# Reading an anti-sigma factor antagonist's surface, one mutation at a time

The target is an anti-sigma factor antagonist from Chloroflexota, possibly one domain of a longer protein. Proteins of this family help control transcription by binding anti-sigma factors, which frees the sigma factors those proteins hold.

Target sequence: MNVLLETLPEQIYRIAPQGRLDAVTVPALEAVIDEQLAARHFRLIIDLSEVAYISSSGLRALLRARRQAQVGGGDVALCAMNARVTEVFEMIGFNNLFRIFGTSAAAAAALAKIVPASH

Starting binder, a 65-residue minibinder: SPNGTPKQQRAERKKQAILKIIHYTAKDVALPDEDGEEIERLLDKIQKYADKLLQVLAEEAAAAQ

Predicted structure:
């Protein structure tokens, strides 16, 4: 699985996995997320524009990432979900837990408003 | 019945029960004082019930075709 990483202004990082998010592929996404968190990068965008499907392991990985980013004083924003992923998120209530946007630019604007916490 | 056959009503109640478990468990992951071991258990529970949900949704899609 390819996972693209882009550095954006204001210490915001866009992570864009490509393909299915399942038990085989999710570890590659988790490795990139964990590297960002270890570097104390807590303003993360998970760009789902190239994600056709998300499994339970993918849903777990996103929720863990959100918690770890928030503990660090940031957040995880999601963007560009397709209709299938959106339906699952709305059903399980993740649309009320995550900040979700149509584009990475909108997600970045929202994350830029978070005051970095000191730990 | 306004909500379908008895079999359809049982399947819908099962799906709603699964969703409630996911909803409450996800909120618990956000609690500020939960330790790492408890967070991992909560995440395992979410994955387990999300698996059950996705299986139900796949069965519904197959039946609709």

Everything below, poses and contacts as well as binding outcomes, is computed; nothing has been measured.

The target site combines two kinds of surface. One helix presents a row of arginines, R60, R64 and R67, with L63 among them. Beside it lies a greasy patch formed by V88, M91, I92, F94 and L97, and the serines S55, S56 and S57 sit at one edge. The binder covers this with two helices joined by a loop. In helix 1, L19, I22 and H23 meet M91 and I92, while V29 reaches L63 and R67. In helix 2, E40 and D44 pair with the arginines, L43 packs among them, Q47 and A50 meet the serines, and L54 sits against S55, S56 and V88.

Each variant is compared with the template, the best design so far. The starting binder is the first template.

## 1. P32->W / I39->D

The predicted effect of this pair is neutral, so the template stays as it is. P32, in the loop, is only marginally in contact with the target's R67, and I39, at the start of helix 2, packs on the same arginine. W32 now packs on R67, and D39 adds a salt bridge to it. Meanwhile V29 loses its contact with L63, and both V29 and L31 lose backbone hydrogen bonds to R67. Gains and losses may simply offset each other.

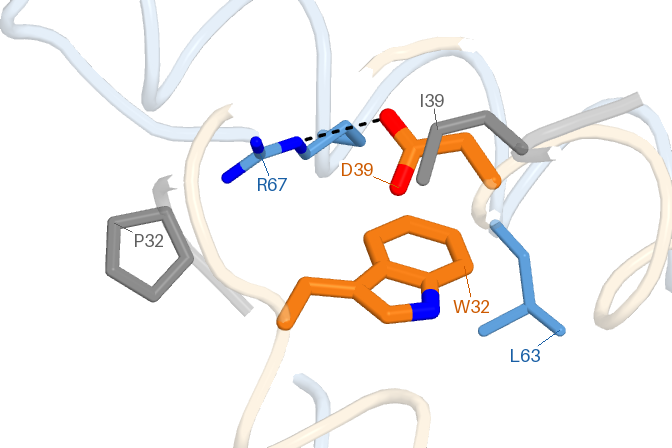
P32->W and I39->D near target residues L63 and R67, with the old side chains in gray, the new ones in orange and the target's residues in blue. Here and below, any dashes link polar atoms that lie close in one sampled model; the text follows the consensus of the predictions, so the two can differ.

## 2. E40->D / L53->I

Again there is no clear predicted change, and neither mutation is kept. Both residues are in helix 2. E40 forms salt bridges with the target's R60 and R64; D40, with the same charge on a shorter side chain, only grazes R60. L53 packs on M91, whereas I53 makes just light contact with M91 and I92. Helix 1 shifts its contacts too: K14, I18 and I21 pick up M91 or I92 as L19 lets go of them. That may compensate for the weaker pairing.

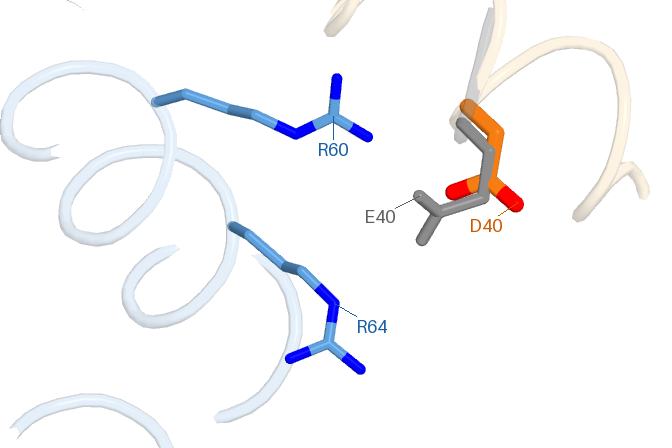
E40->D beside target residues R60 and R64.

## 3. A26->V / V29->L

This pair brings a predicted gain, and both mutations enter the template. They sit in the second half of helix 1. A26 hardly reaches the target, while V26 packs on F94 and L97. V29 packs on L63 and R67; L29 keeps L63, gives up R67, and its backbone hydrogen bond moves from R67 to R66. I46 also gains contact with F94. Larger nonpolar side chains plausibly suit this greasy patch, but the two were changed together, so neither can claim the gain alone.

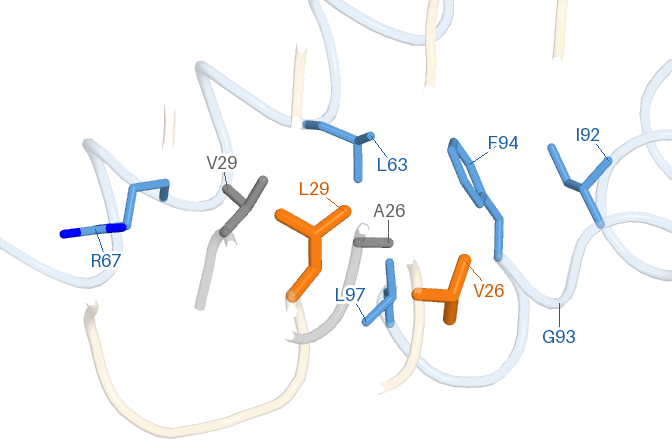
A26->V and V29->L near target residues L63, R67, I92, G93, F94 and L97.

## 4. L29->Q / D44->S

Here the predicted loss is large, and the template is unchanged. L29 packs on the target's L63, and D44, in helix 2, holds a salt bridge with R60. The model finds no reliable placement for the variant, so there are no new contacts to read. Q29 puts a polar group where a nonpolar one sat, and S44 removes a negative charge facing an arginine. Either could hurt, and this variant can't separate them.

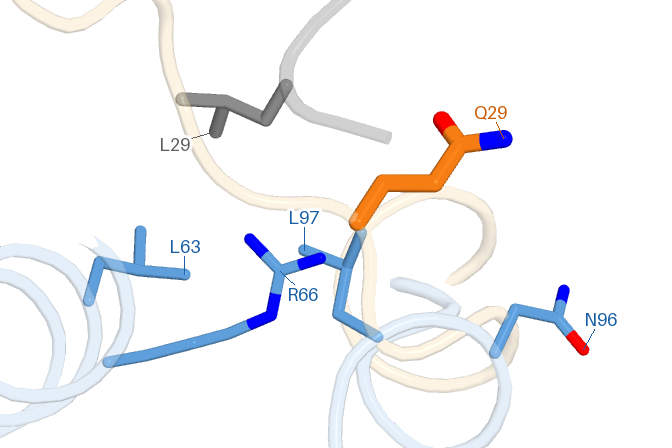
L29->Q, with the variant laid onto the earlier design's pose, near target residues L63, R66, N96 and L97.

## 5. D51->S

The predicted effect is close to nil, and D51 stays. This helix 2 residue touches the target's S56 only lightly, and S51 does the same. Elsewhere, L29 loses its backbone hydrogen bond to R66 and L54 loses its contact with S56, yet the prediction hardly moves. With so little contact at position 51, a small polar replacement probably has little to disturb.

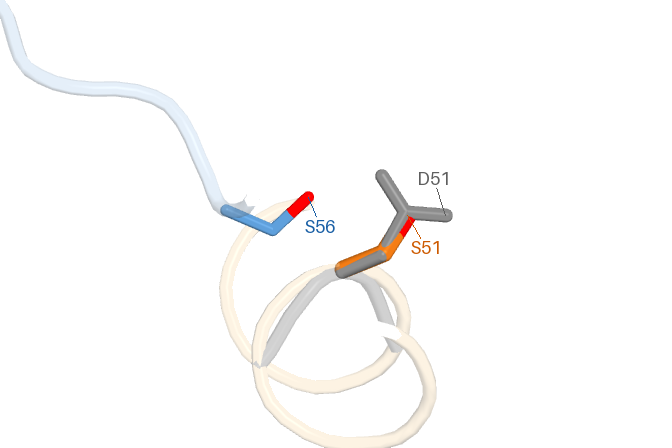
D51->S beside target residue S56.

## 6. Q55->K

Predicted binding holds level, and the template keeps Q55. The residue is in helix 2 but has no steady contact with the target, and K55 finds none either. The one recorded difference is that L54 no longer packs on S56. A side chain this far from the partner likely has little influence on binding, even when it gains a charge.

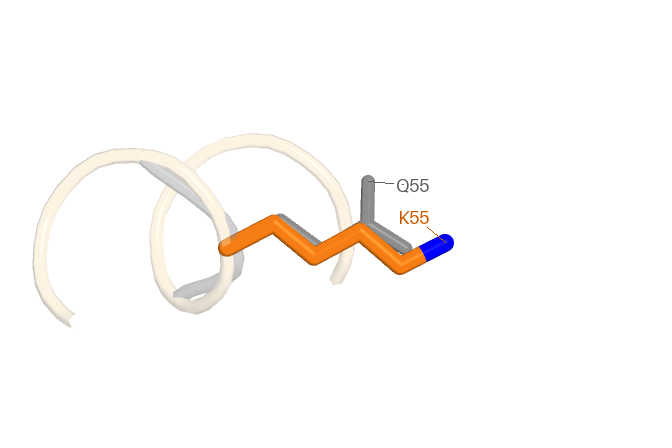
Q55->K, with no target residue close enough to be drawn.

## 7. H23->L / A50->H

The predicted effect is strongly negative, and both mutations are dropped. In helix 1, H23 hydrogen-bonds through its side chain to the backbone of M91 and packs on I92; L23 keeps only the packing. In helix 2, A50 is a small residue against S56. H50 makes more contacts, with S56, L59 and I92, but L54 loses all of its own, with S55, S56 and V88. The bulkier histidine may be displacing L54, though the change at position 23 could contribute.

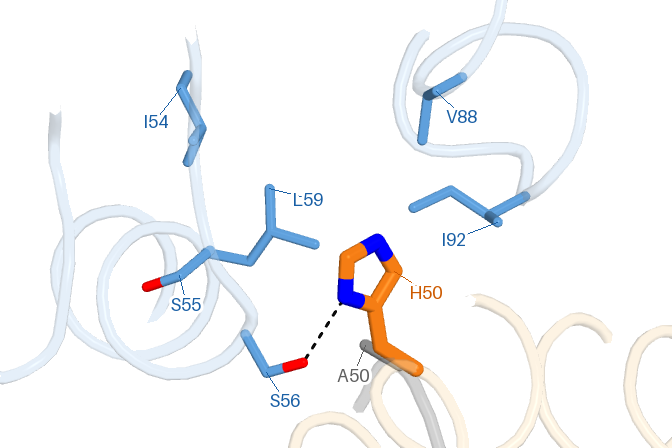
A50->H near target residues I54, S55, S56, L59, V88 and I92.

## 8. D33->A

No meaningful change is predicted, and D33 remains. This loop residue packs on the target's R67 and forms a salt bridge with it. A33 barely reaches the arginine, so a charged contact disappears at almost no predicted cost. R67 is still touched by other binder residues, which may be why this one is not decisive.

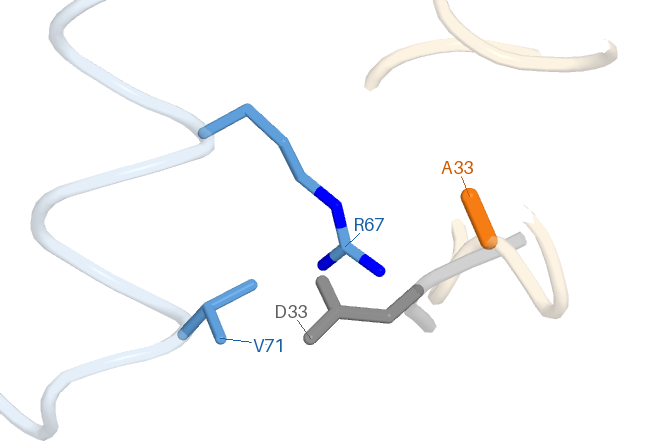
D33->A near target residues R67 and V71.

## 9. L54->R

A large predicted loss follows from this single mutation, and the template keeps L54. The leucine, in helix 2, packs on the target's S55, S56 and V88. With R54 the model no longer settles on a dependable pose. The likely reason is that a long, positively charged side chain is a poor replacement for a nonpolar one in this pocket. Because nothing else changed, the loss belongs to position 54.

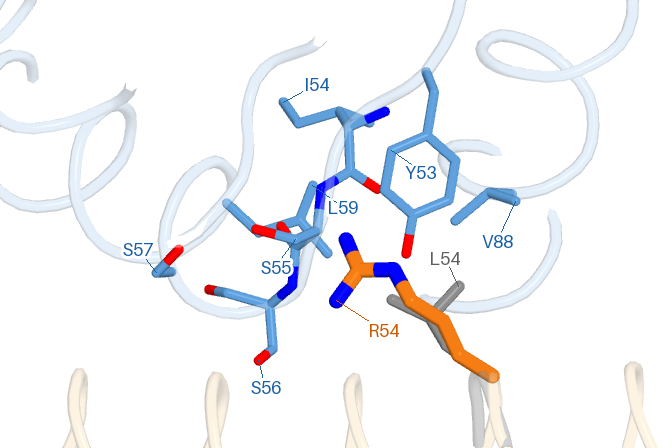
L54->R, with the variant laid onto the earlier design's pose, near target residues Y53, I54, S55, S56, S57, L59 and V88.

## 10. Q47->E

The prediction stays level, and Q47 is retained. In helix 2, Q47 packs on S56, S57 and R60 of the target and hydrogen-bonds to R60. E47 keeps all the packing and turns the hydrogen bond into a salt bridge. That looks like an upgrade, but E40 and D44 already offer negative charge to R60, so another acid may add little.

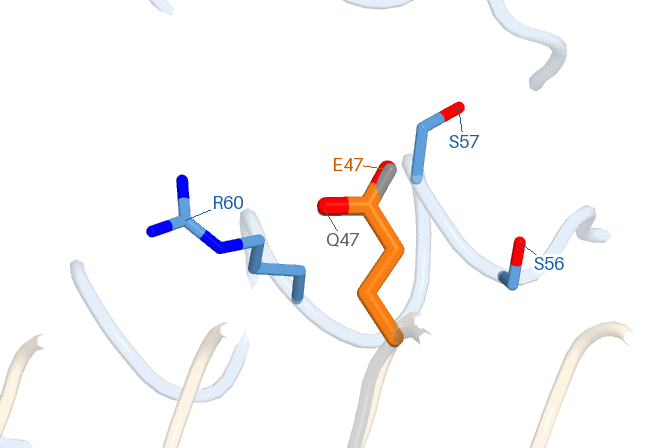
Q47->E near target residues S56, S57 and R60.

## 11. L54->F

This mutation is predicted to be neutral, and the leucine stays in the template. F54 preserves the contacts with S55, S56 and V88 and adds L59. Set beside the arginine tried here earlier, it suggests that the position asks for a nonpolar side chain and has some tolerance for its shape. The additional contact brings no predicted benefit.

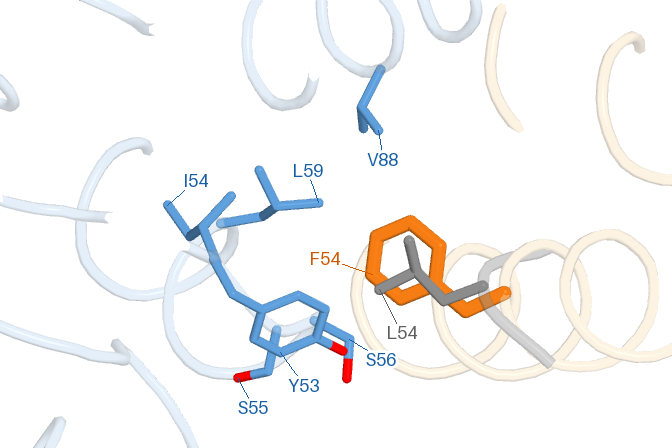
L54->F near target residues Y53, I54, S55, S56, L59 and V88.

## 12. L29->Q / D44->R

Predicted binding falls sharply, and the template is untouched. Q29 returns, this time with an arginine at position 44 instead of a serine. As before, the model gives no trustworthy pose. R44 would place a positive charge opposite the target's R60, where D44 makes a salt bridge, so repulsion is a fair suspicion. But Q29 is common to both failed pairs, and its share remains unresolved.

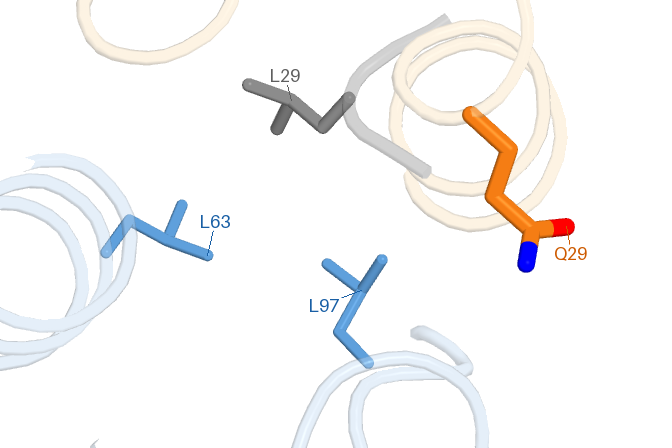
L29->Q, with the variant laid onto the earlier design's pose, near target residues L63 and L97.

## 13. L29->F / D51->G

Another large predicted loss, and neither mutation is adopted. F29 is nonpolar like the leucine it replaces, but bulkier; G51 removes a side chain that only grazes S56. The model has no convincing placement for the variant. D51->S was neutral, which draws suspicion towards F29 and its size. Glycine also loosens helices, however, so G51 can't be cleared.

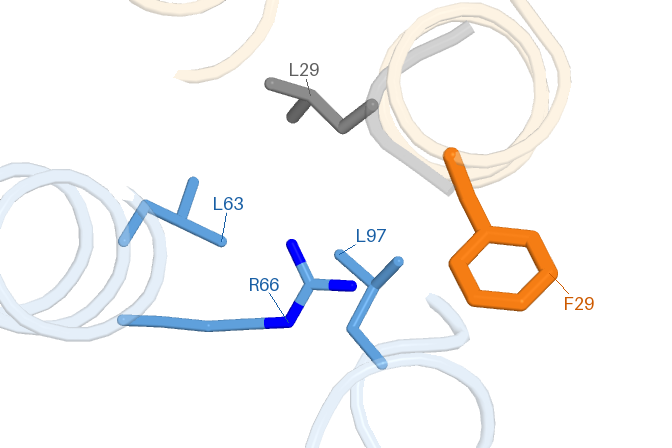
L29->F, with the variant laid onto the earlier design's pose, near target residues L63, R66 and L97.

## 14. D28->Y

The predicted effect is positive, and Y28 joins V26 and L29 in the template. D28, near the end of helix 1, has no steady contact with the target. Y28 packs on L63 and R67, its side chain hydrogen-bonds to the backbone of L63, and its own backbone hydrogen-bonds to R67. A large aromatic with a polar tip plausibly suits a spot that offers both a leucine and an arginine. H23 loses its hydrogen bond to M91 here, so that bond does not seem essential.

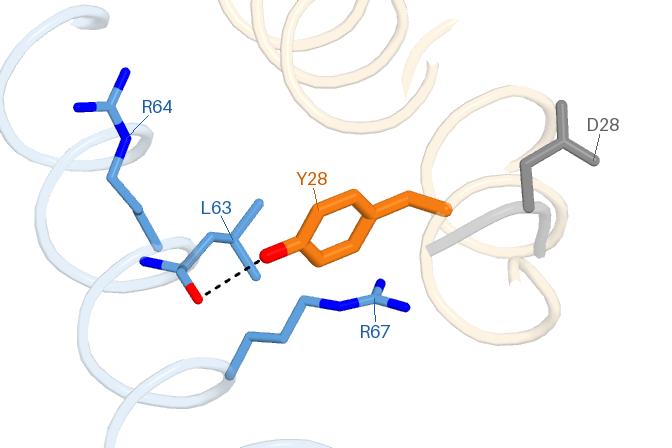
D28->Y, with the old binder laid onto the new pose, near target residues L63, R64 and R67.

## 15. L31->I

Predicted binding is essentially unchanged, and L31 stays. The residue lies in the loop, where its contact is a backbone hydrogen bond to the target's R67. I31 makes the same bond. As the contact comes from the backbone, exchanging one nonpolar side chain for another probably leaves it alone.

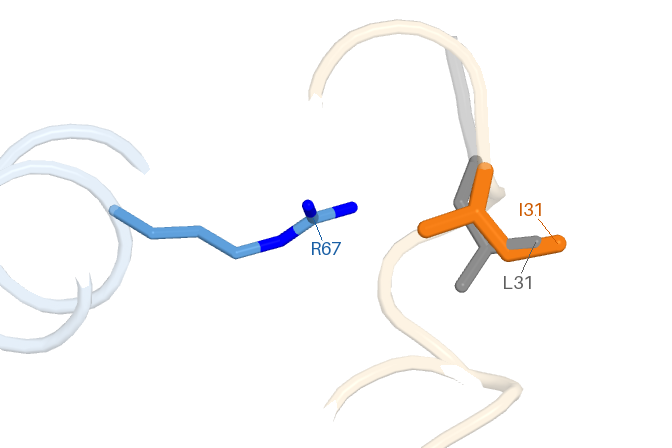
L31->I beside target residue R67.

## 16. D33->N / D44->E

The pair is predicted to be neutral, and the template keeps both aspartates. N33 replaces the loop's salt bridge to R67 with a hydrogen bond and still packs on V71. E44 keeps its negative charge but only brushes R60, losing the salt bridge D44 had. The acids and arginines nearby may cushion such small shifts.

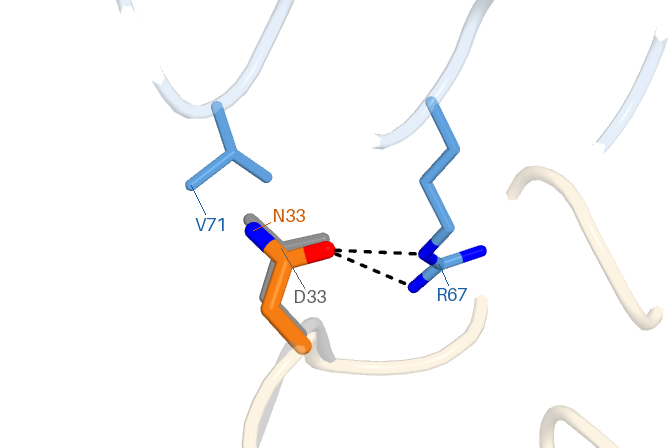
D33->N near target residues R67 and V71.

## 17. Y28->A / L53->W

This pair gives a predicted loss, and the template stands. A28 gives up the tyrosine's packing on L63 and both hydrogen bonds, keeping only a faint touch on R67. In helix 2, W53 gains contact with V88, M91 and I92, where L53 only grazed I92, while L54 loses V88. Losing the tyrosine is the likelier cause, since adding it alone had helped, but W53 may share the blame.

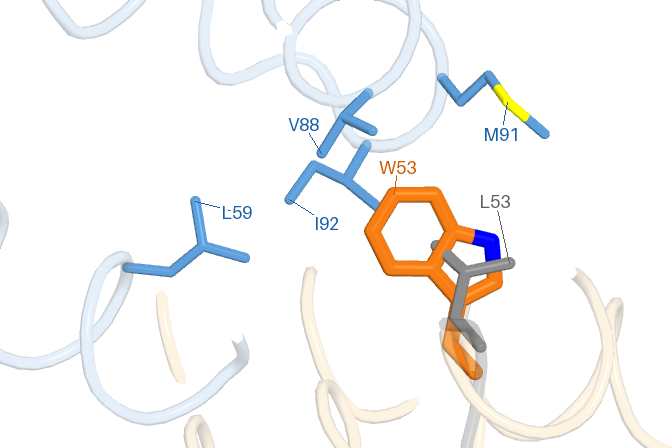
L53->W near target residues L59, V88, M91 and I92.

## The final design

The best design carries A26->V, V29->L and D28->Y, and its predicted gain over the starting binder is large.

Final binder: SPNGTPKQQRAERKKQAILKIIHYTVKYLALPDEDGEEIERLLDKIQKYADKLLQVLAEEAAAAQ

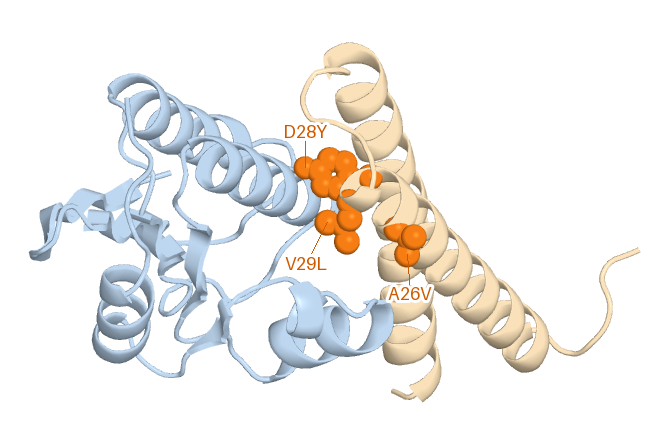
The whole final complex, with the target in pale blue, the binder in pale orange and the side chains that differ from the start as orange spheres.

## What this target wants from a binder

The predictions favor a nonpolar helix 1 end that also carries a tyrosine. Y28 has the clearest support: adding it alone helped, and the variant that removed it lost ground. V26 and L29 came in together, so their credit is shared. Every variant that replaced L29 with glutamine or phenylalanine fell sharply, always with a second mutation, so keeping leucine is the cautious choice.

Position 54, facing S55, S56 and V88, needs a nonpolar side chain: leucine and phenylalanine rank alike, and arginine is one to avoid. Next to it, the small A50 is worth keeping, since histidine there came with a large predicted loss, though H23 changed too.

Opposite R60, R64 and R67, acidic or polar side chains suit the arginines, but no single salt bridge looks decisive. D33 tolerates alanine, and Q47 gains nothing from becoming an acid. At position 44, glutamate was tolerated, while serine and arginine appeared only alongside Q29, so their effect is unknown; a positive charge there is still a poor bet on chemical grounds.

Finally, more contacts did not reliably mean better predicted binding. W32, E47 and F54 all added or strengthened one without a predicted gain.